Target, a Clostridium PTS EIIB type-3 domain-containing protein: MNKVLVICKGTGQSKSFERFMDDYTKKNNLPIEWIYANDKEYLDVIEGGDVKVAIISPEVVLVEAQIKSTLESKNTPYIVIKPADFGLKRVEKFMPDVEKYIV

Starting minibinder: SAKEKALRDLDEFIEGLEGIDPEDFDESDEIFFLKGVKEILEENGFDLEKFSRVDNFKNIYELFDNFKKVKKWVENQ

Here is the predicted structure of the unmutated complex.
């Protein structure tokens, strides 16, 4: 099972995203464990190990540069999702990039 | 049509505001929704810069109100 971290606020938009991605993962039999964490929690998740790729959601835009720097220092690859793609759950726009890190 | 697609995407996208507790609304949400609305409009051939000169929404209710005006503007294009 491949761990994919979503760095988000954990509020309405990311709750909707989480529900959608859970259904999408099951319907497509993807070997992905989705982990959701905010800008204060994500480092603990990274330090727990085995995160294949992190998604920087548009919800954390104000601290995006800091998150990128931290992920790079921990050798964790990351993908940035655009606001419209995140809000509208446009999996065809970002899942090809995520799947490059999945075994 | 591009107009119809833009209106459908806008409706779906801004629906996300209904899930945000007003006490949790902050600058990151403002930026998120403004950028997302701009992206949806531009994909469909509309330029938000021609509509709105106000880039600063002080609360979730002002953003909702402005969104209604954006939708009405799109309808009239």
């Amino acid at each position: 099972m491949n761990k994919v971290l979503v760095i988000c606020k954990g509020t309405g938009q990311s709750k909707s995203f989480e529900r959608f991605m859970d259904d999408y993962t099951k319907k497509n039999n993807l070997p992905i464990e989705w982990i959701y964490a905010n800008d204060k929690e994500y480092l603990d998740v990274i330090e727990g190990g085995d995160v294949k790729v992190a998604i920087i959601s548009p919800e954390v835009v104000l601290v995006e540069a800091q998150i990128k720097s931290t992920l790079e220092s921990k050798n964790t690859p990351y993908i940035v999702i655009k606001p419209a793609d995140f809000g509208l759950k446009r999996v065809e726009k970002f899942m090809p990039d995520v799947e490059k890190y999945i075994v | 049509s591009a107009k119809e697609k833009a209106l459908r995407d806008l409706d779906e996208f801004i629906e996300g505001l209904e899930g945000i507790d007003p006490e949790d609304f902050d600058e990151s949400d403002e930026i998120f929704f403004l950028k997302g609305v701009k992206e949806i409009l531009e994909e469909n051939g509309f330029d938000l810069e021609k509509f709105s000169r106000v880039d600063n929404f002080k609360n979730i209710y002002e953003l909702f109100d402005n969104f209604k005006k954006v939708k009405k503007w799109v309808e009239n294009q």

All structures and binding effects described here are computed, not measured.

## Variant 1

F33M, E39S and I40T alter the binder's second helix. Phe33 rests against target Gln13, Ile40 against target Leu88, and Glu39 against target Pro83 and Ala84, hydrogen-bonding to the latter's backbone.

Predicted affinity decreases sharply, so the starting design remains the template. All three replacements only graze the target, and the hydrogen bond disappears. The smaller side chains probably leave this helix poorly seated.

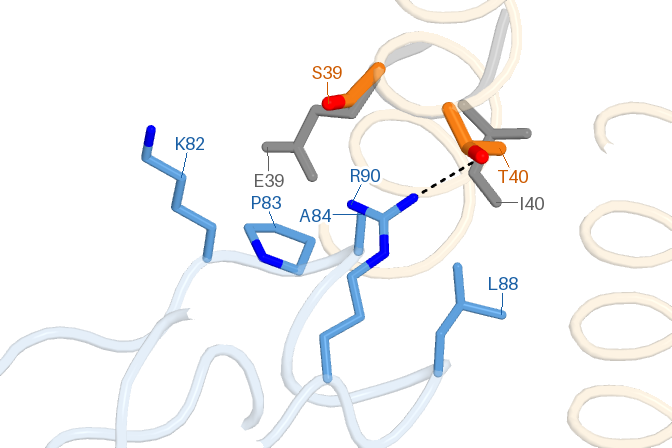
E39S and I40T near target Pro83, Ala84 and Leu88, with old side chains gray, new ones orange and target residues blue. The close-ups each come from a single predicted structure, whose polar contacts are dashed; only those that persist from model to model count as bonds in the text.

## Variant 2

K5I removes a positive charge near target Arg90, D24A replaces a loop residue with a backbone hydrogen bond to target Lys9, and I31V shortens a side chain touching target Val61 and Leu62.

Predicted binding is essentially unchanged, and the template stays. Binder Ala24 loses the bond and Val31 reaches only target Val61, but binder Ser28 now hydrogen-bonds to target Lys9. Small losses and gains may cancel.

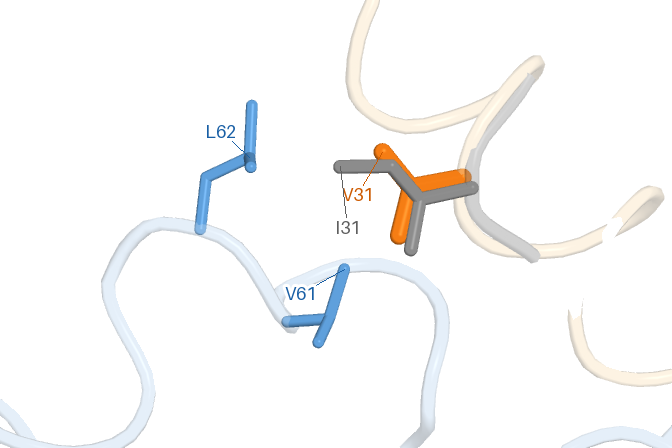
I31V beside target Val61 and Leu62.

## Variant 3

E27W, F33H and E39W replace binder residues that contact target Leu62, Gln13 and the Pro83–Ala84 pair, respectively.

The result is a large predicted loss. The binder cannot be placed reliably, so contacts offer no explanation, though two bulky tryptophans may be hard to accommodate.

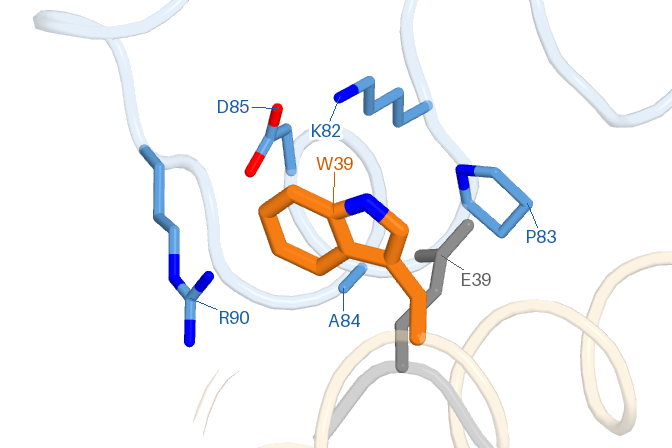
E39W near target Pro83, Ala84 and Asp85.

## Variant 4

D24H changes the binder loop at target Lys9. K35M and E39V change two helix residues lying against target Pro83, with Glu39 also bonded to target Ala84.

Together they are predicted to weaken binding greatly. Binder Met35 still meets target Pro83, but His24 only brushes target Lys9, and Val39 touches target Ala84 without a hydrogen bond. Since variant 2 tolerates losing the bond at position 24, suspicion falls on Val39, which is nonpolar and a poor helix former.

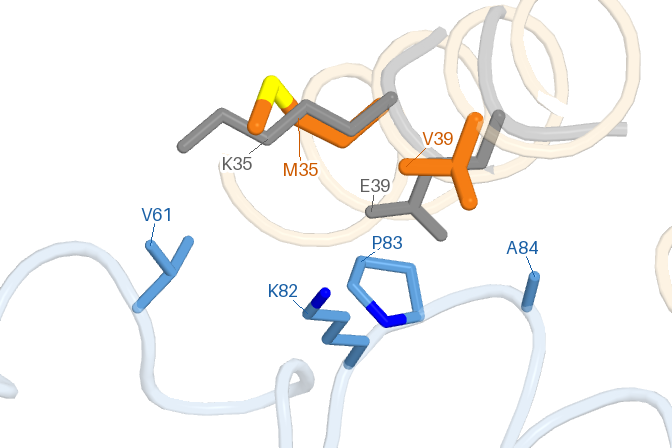
E39V and K35M near target Val61, Pro83 and Ala84.

## Variant 5

L17F and G19L enlarge two residues in the binder's first helix: Leu17 has no stable target contact, and Gly19 only skims target Gly12. S28A removes a hydroxyl beside target Leu62.

Predicted binding is improved, and all three edits enter the template. Binder Phe17 meets target Gln13, Leu19 covers target Gly12 and Ser16, and Ala28 stays against target Leu62. Binder Gly16 also gains a backbone-to-backbone hydrogen bond with target Gln13. The broader footprint plausibly explains the gain, although no edit is tested alone.

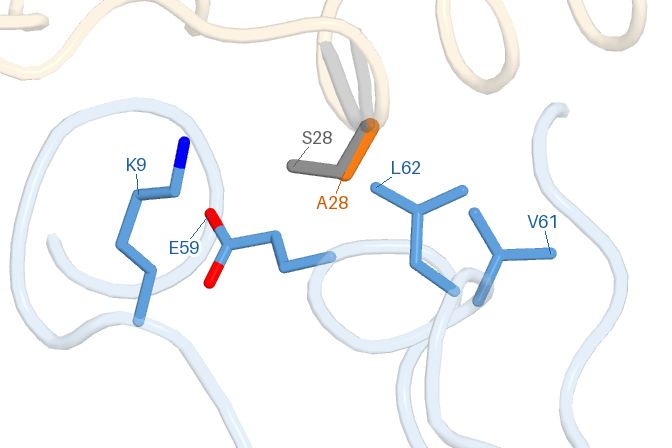
S28A near target Glu59, Val61 and Leu62.

## Variant 6

L19D puts a charge on the binder residue covering target Gly12 and Ser16. I20T alters a faint contact with that glycine, and E39L replaces the hydrogen-bond partner of target Ala84.

The combination is predicted to be deleterious. Binder Asp19 forms a salt bridge with target Arg19 and a backbone bond with target Gly12, while Thr20 remains marginal and Leu39 offers only packing. The new polar contacts apparently cannot repay the loss of Leu19's surface and Glu39's bond.

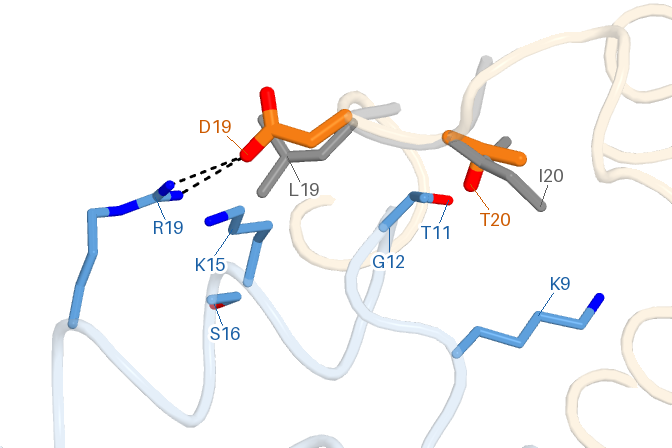
L19D and I20T near target Gly12, Ser16 and Arg19.

## Variant 7

G16H adds a side chain where the binder backbone bonds to target Gln13. E27F replaces the glutamate against target Leu62, and E39D shortens the one at target Pro83 and Ala84.

Predicted binding is greatly reduced. Binder His16 hydrogen-bonds to target Ser16 and Lys89, but the backbone bond goes, as do binder Leu19's contacts. Phe27 still touches target Leu62, and Asp39 keeps its bond while losing target Pro83. Histidine may prevent the close approach that glycine allows.

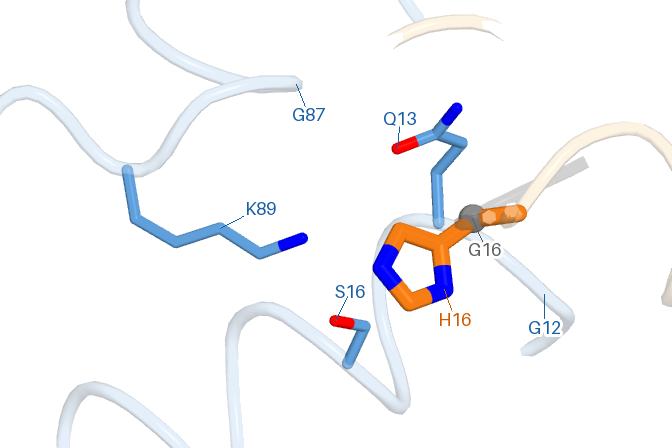
G16H among target Gln13, Ser16 and Lys89.

## Variant 8

D26F and D29L remove both of the binder's salt bridges to target Lys9, while E39Q neutralizes the side chain bonded to target Ala84.

A large predicted loss follows. Binder Phe26 lies against target Lys9, Thr11 and Glu59, whereas Leu29 finds no lasting partner. Gln39 keeps its bond and adds another to target Asp85. Leaving the target lysine without its acidic partners is a likely cost that extra packing does not offset.

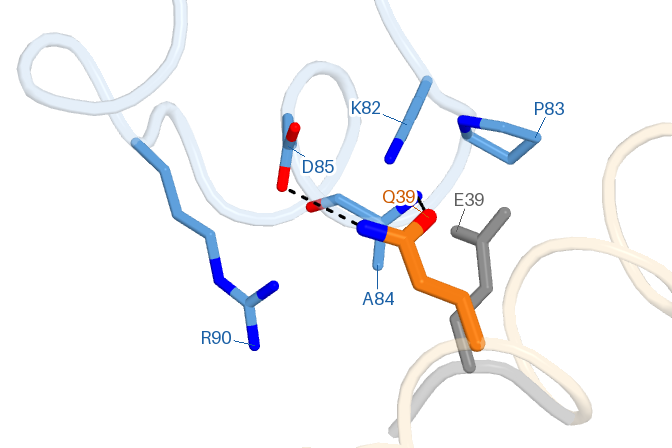
E39Q near target Lys82, Ala84 and Asp85.

## Variant 9

D24S and I31L change the binder's contacts with target Lys9 and Val61, and E39K reverses the charge facing target Pro83 and Ala84.

Predicted affinity decreases steeply. None of the new residues holds a contact, and binder Asp9 loses its salt bridge to target Arg90. Target Ala84 lies at the start of a helix, where exposed backbone amides favor an acceptor such as glutamate, so lysine is probably a poor match.

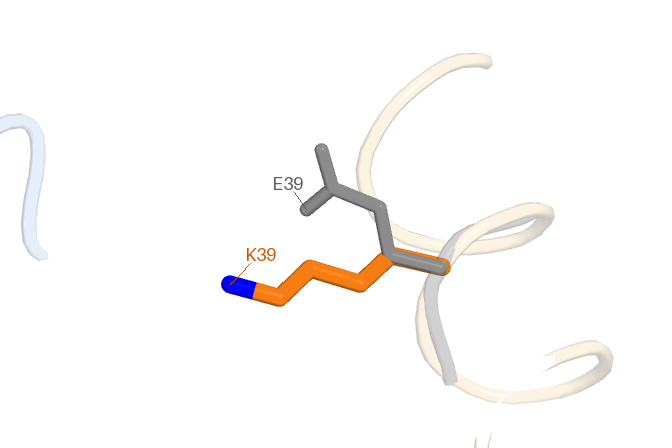
E39K, with the old binder laid onto the new pose and no target residue close enough to draw.

## Variant 10

F13Y adds a hydroxyl to a binder residue that touches target Gly87 and has a backbone hydrogen bond to target Gln13. F17T removes the ring against that glutamine, and E27L changes the contact with target Leu62.

These edits are predicted to weaken binding. Binder Tyr13 lies against target Pro83, Gly87 and Leu88 without its former bond, Thr17 hardly reaches target Gln13, and Leu27 retains its partner. Looser contact around the glutamine may be responsible.

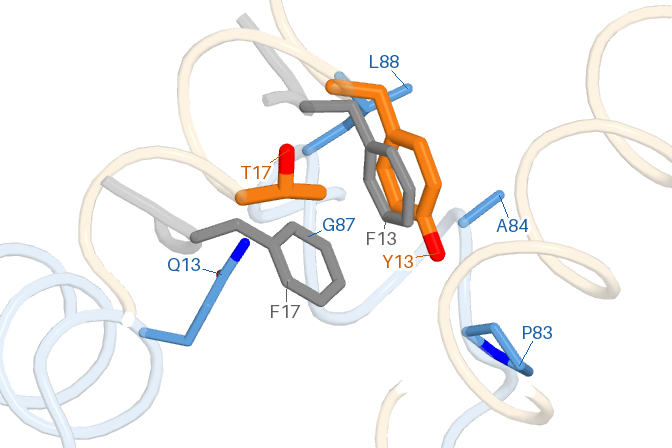
F13Y and F17T near target Gln13, Gly87 and Leu88.

## Variant 11

K5E reverses the binder charge near target Arg90, D26S removes a salt bridge to target Lys9, and S52P alters a loop with no stable target contact.

Predicted binding is reduced. Binder Glu5 and Pro52 do not engage the target, and Ser26 only grazes target Lys9. Binder Phe13, Gly16 and Phe17 also lose interactions with target Gln13. The missing salt bridge and rearranged first-helix contacts could both contribute.

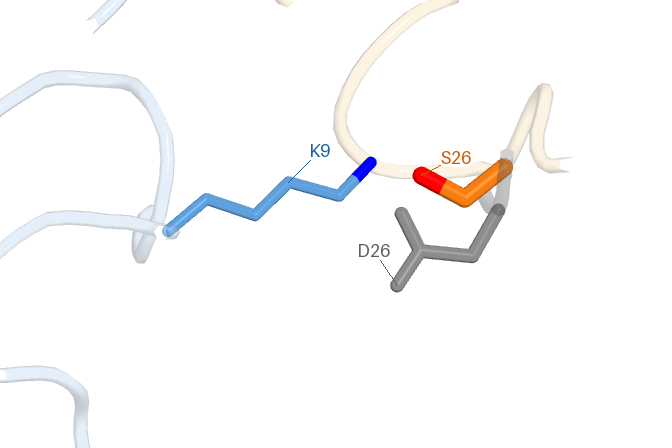
D26S beside target Lys9.

## Variant 12

L19H and E39R replace the binder residues at target Gly12 and Ser16 and at target Pro83 and Ala84. F32H changes a ring nestled among target Gln13, Pro58, Glu59, Pro83 and Phe86.

The set is predicted to be strongly deleterious. Binder His32 hydrogen-bonds to target Gln13 but loses target Glu59 and Phe86. His19 gives up target Ser16, and Arg39 lacks glutamate's bond. A smaller, polar ring probably suits this partly hydrophobic pocket less well, though the charge reversal may matter as much.

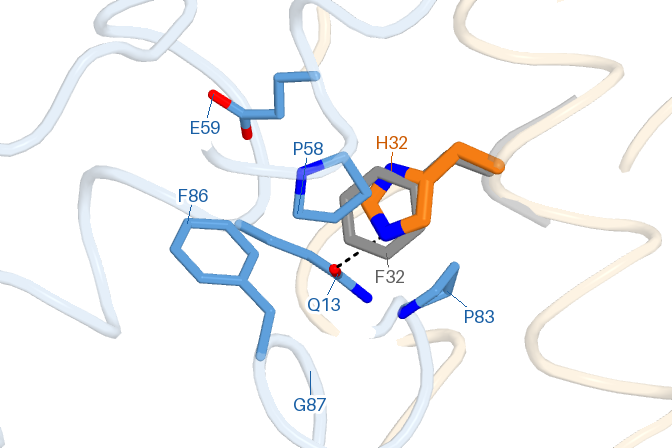
F32H among target Gln13, Pro58, Pro83 and Phe86.

## Variant 13

D21Q changes a binder loop residue without a stable partner, and D24G one with a backbone bond to target Lys9. G36Q adds a side chain where the second helix skims target Pro83 and Ala84.

Predicted affinity decreases markedly. Binder Gly24 keeps its bond, and Gln36 contacts both target residues while hydrogen-bonding to target Gln13. However, binder Phe13 and Gly16 lose their own bonds to that glutamine, suggesting that the added bulk displaces the first helix.

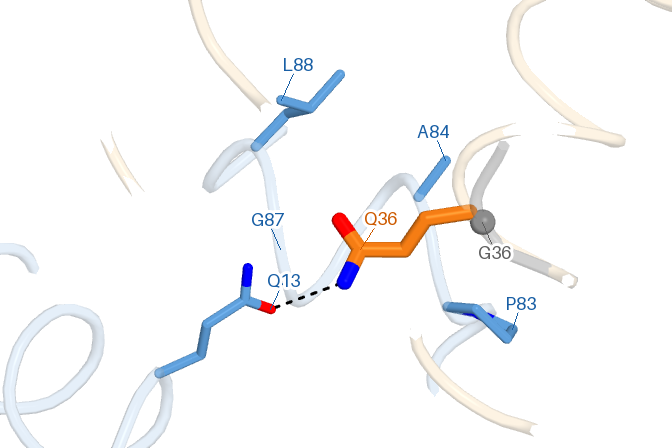
G36Q near target Gln13, Pro83 and Ala84.

## Variant 14

E12D shortens and I40Y enlarges binder side chains touching target Leu88. D29E lengthens a salt-bridge partner of target Lys9.

The predicted loss is large. No dependable binding arrangement emerges, leaving the cause unclear. Every charge is preserved, which hints at a problem of fit.

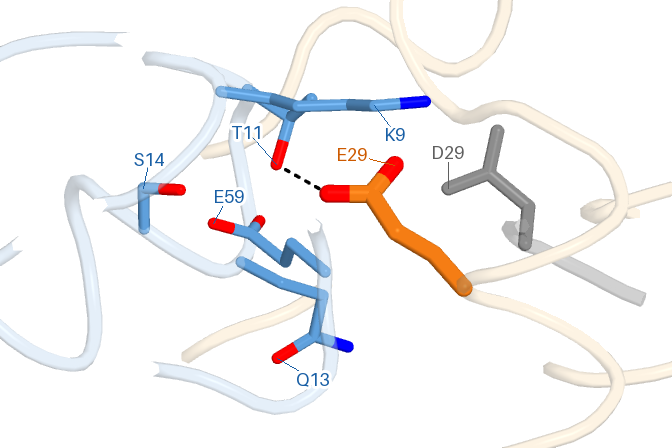
D29E near target Lys9, Thr11 and Gln13.

## Variant 15

E12P and A28V alter binder helix residues against target Leu88 and Leu62, respectively. E43I removes an acid that pairs with target Arg90 but also sits near target Asp85.

Predicted affinity decreases. Binder Pro12 and Val28 keep their contacts, but target Arg90 loses its salt bridges to both binder positions 9 and 43. That loss, perhaps with helix strain from proline, may outweigh any relief of charge repulsion.

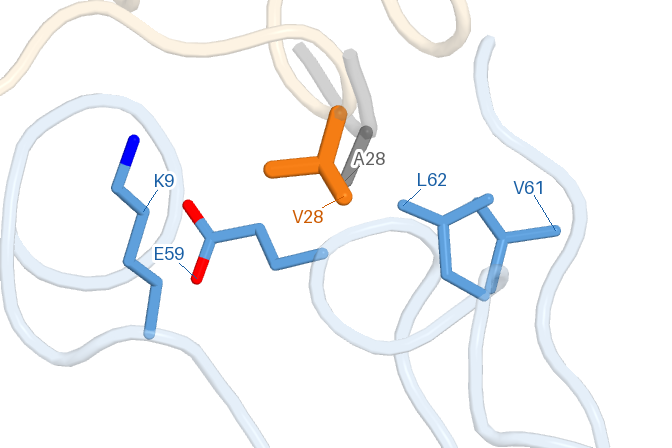
A28V beside target Val61 and Leu62.

## Variant 16

I20V trims a binder loop residue that just reaches target Gly12. D24T changes the residue with a backbone bond to target Lys9, and S52P again alters the noncontacting loop.

This time there is a predicted gain, and the template takes all three edits. Binder Val20 settles against target Gly12, Thr24 keeps its bond, and Pro52 stays off the target. New backbone hydrogen bonds link binder Leu19 to target Gly12 and binder Asp21 to target Thr11. A better-seated loop is the likely reason, though the edits' separate shares are unknown.

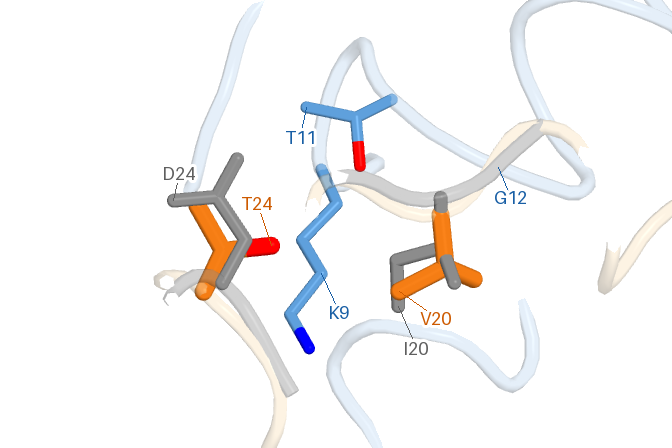
D24T and I20V near target Lys9, Thr11 and Gly12.

## Variant 17

D9L removes a binder acid that touches target Leu88 and pairs with target Arg90. E27K reverses the charge beside target Leu62, and L48F enlarges a loop residue with no stable target contact.

Predicted binding is much reduced, and the template is kept. The binder shifts position: Leu9 only brushes target Pro83, Lys27 and Phe48 hold no contact, and Glu12 leaves target Leu88. Losing the salt bridge may help unseat the first helix.

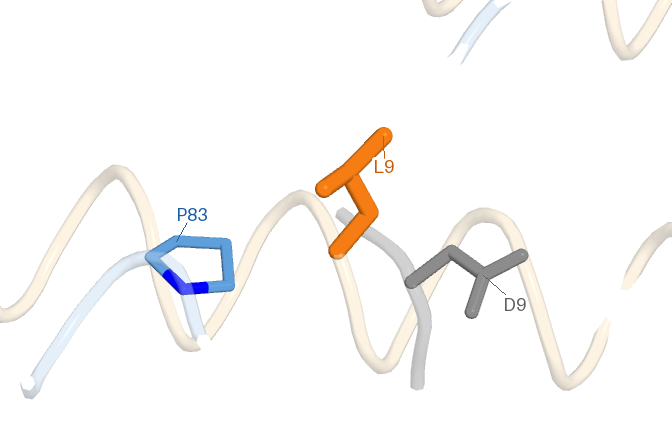
D9L near target Pro83, with the old binder laid onto the new pose.

## Final design

Variant 16 is the best overall, with a large predicted gain over the start. It carries L17F, G19L, I20V, D24T, S28A and S52P.

Final sequence: SAKEKALRDLDEFIEGFELVDPETFDEADEIFFLKGVKEILEENGFDLEKFPRVDNFKNIYELFDNFKKVKKWVENQ

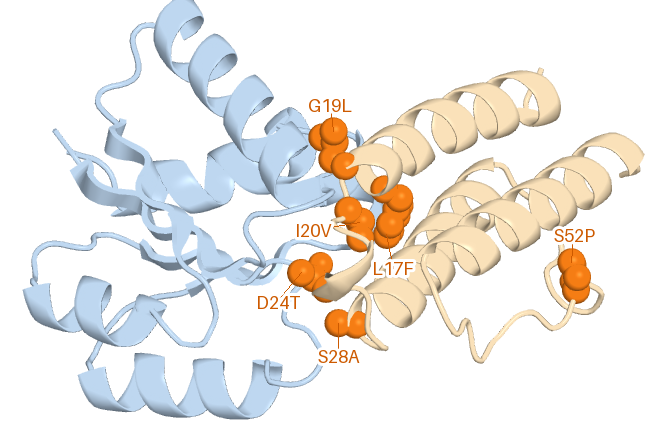
The final complex, with the target pale blue, the binder pale orange and side chains that differ from the start as orange spheres.

## What the predictions favor

Because edits come in groups, preferences at single positions are inferences. The predictions favor an aromatic Phe32 in the pocket around target Pro58, Pro83 and Phe86, with hydrophobic Phe17, Leu19 and Val20 covering target Gly12, Gln13 and Ser16, and Ile40 against target Leu88. Glycines at binder positions 16 and 36 seem to leave room for backbone hydrogen bonding around target Gln13.

Binder acids surround this packing: Asp26 and Asp29 at target Lys9, Asp9 and Glu43 at target Arg90, and Glu39 at the backbone of target Ala84. Every variant replacing Glu39 shows a predicted loss, even when the hydrogen bond survives.

The predictions disfavor removing these acids, putting polar residues at the main hydrophobic contacts, and adding bulk at the two glycines, where new contacts come at the expense of existing ones.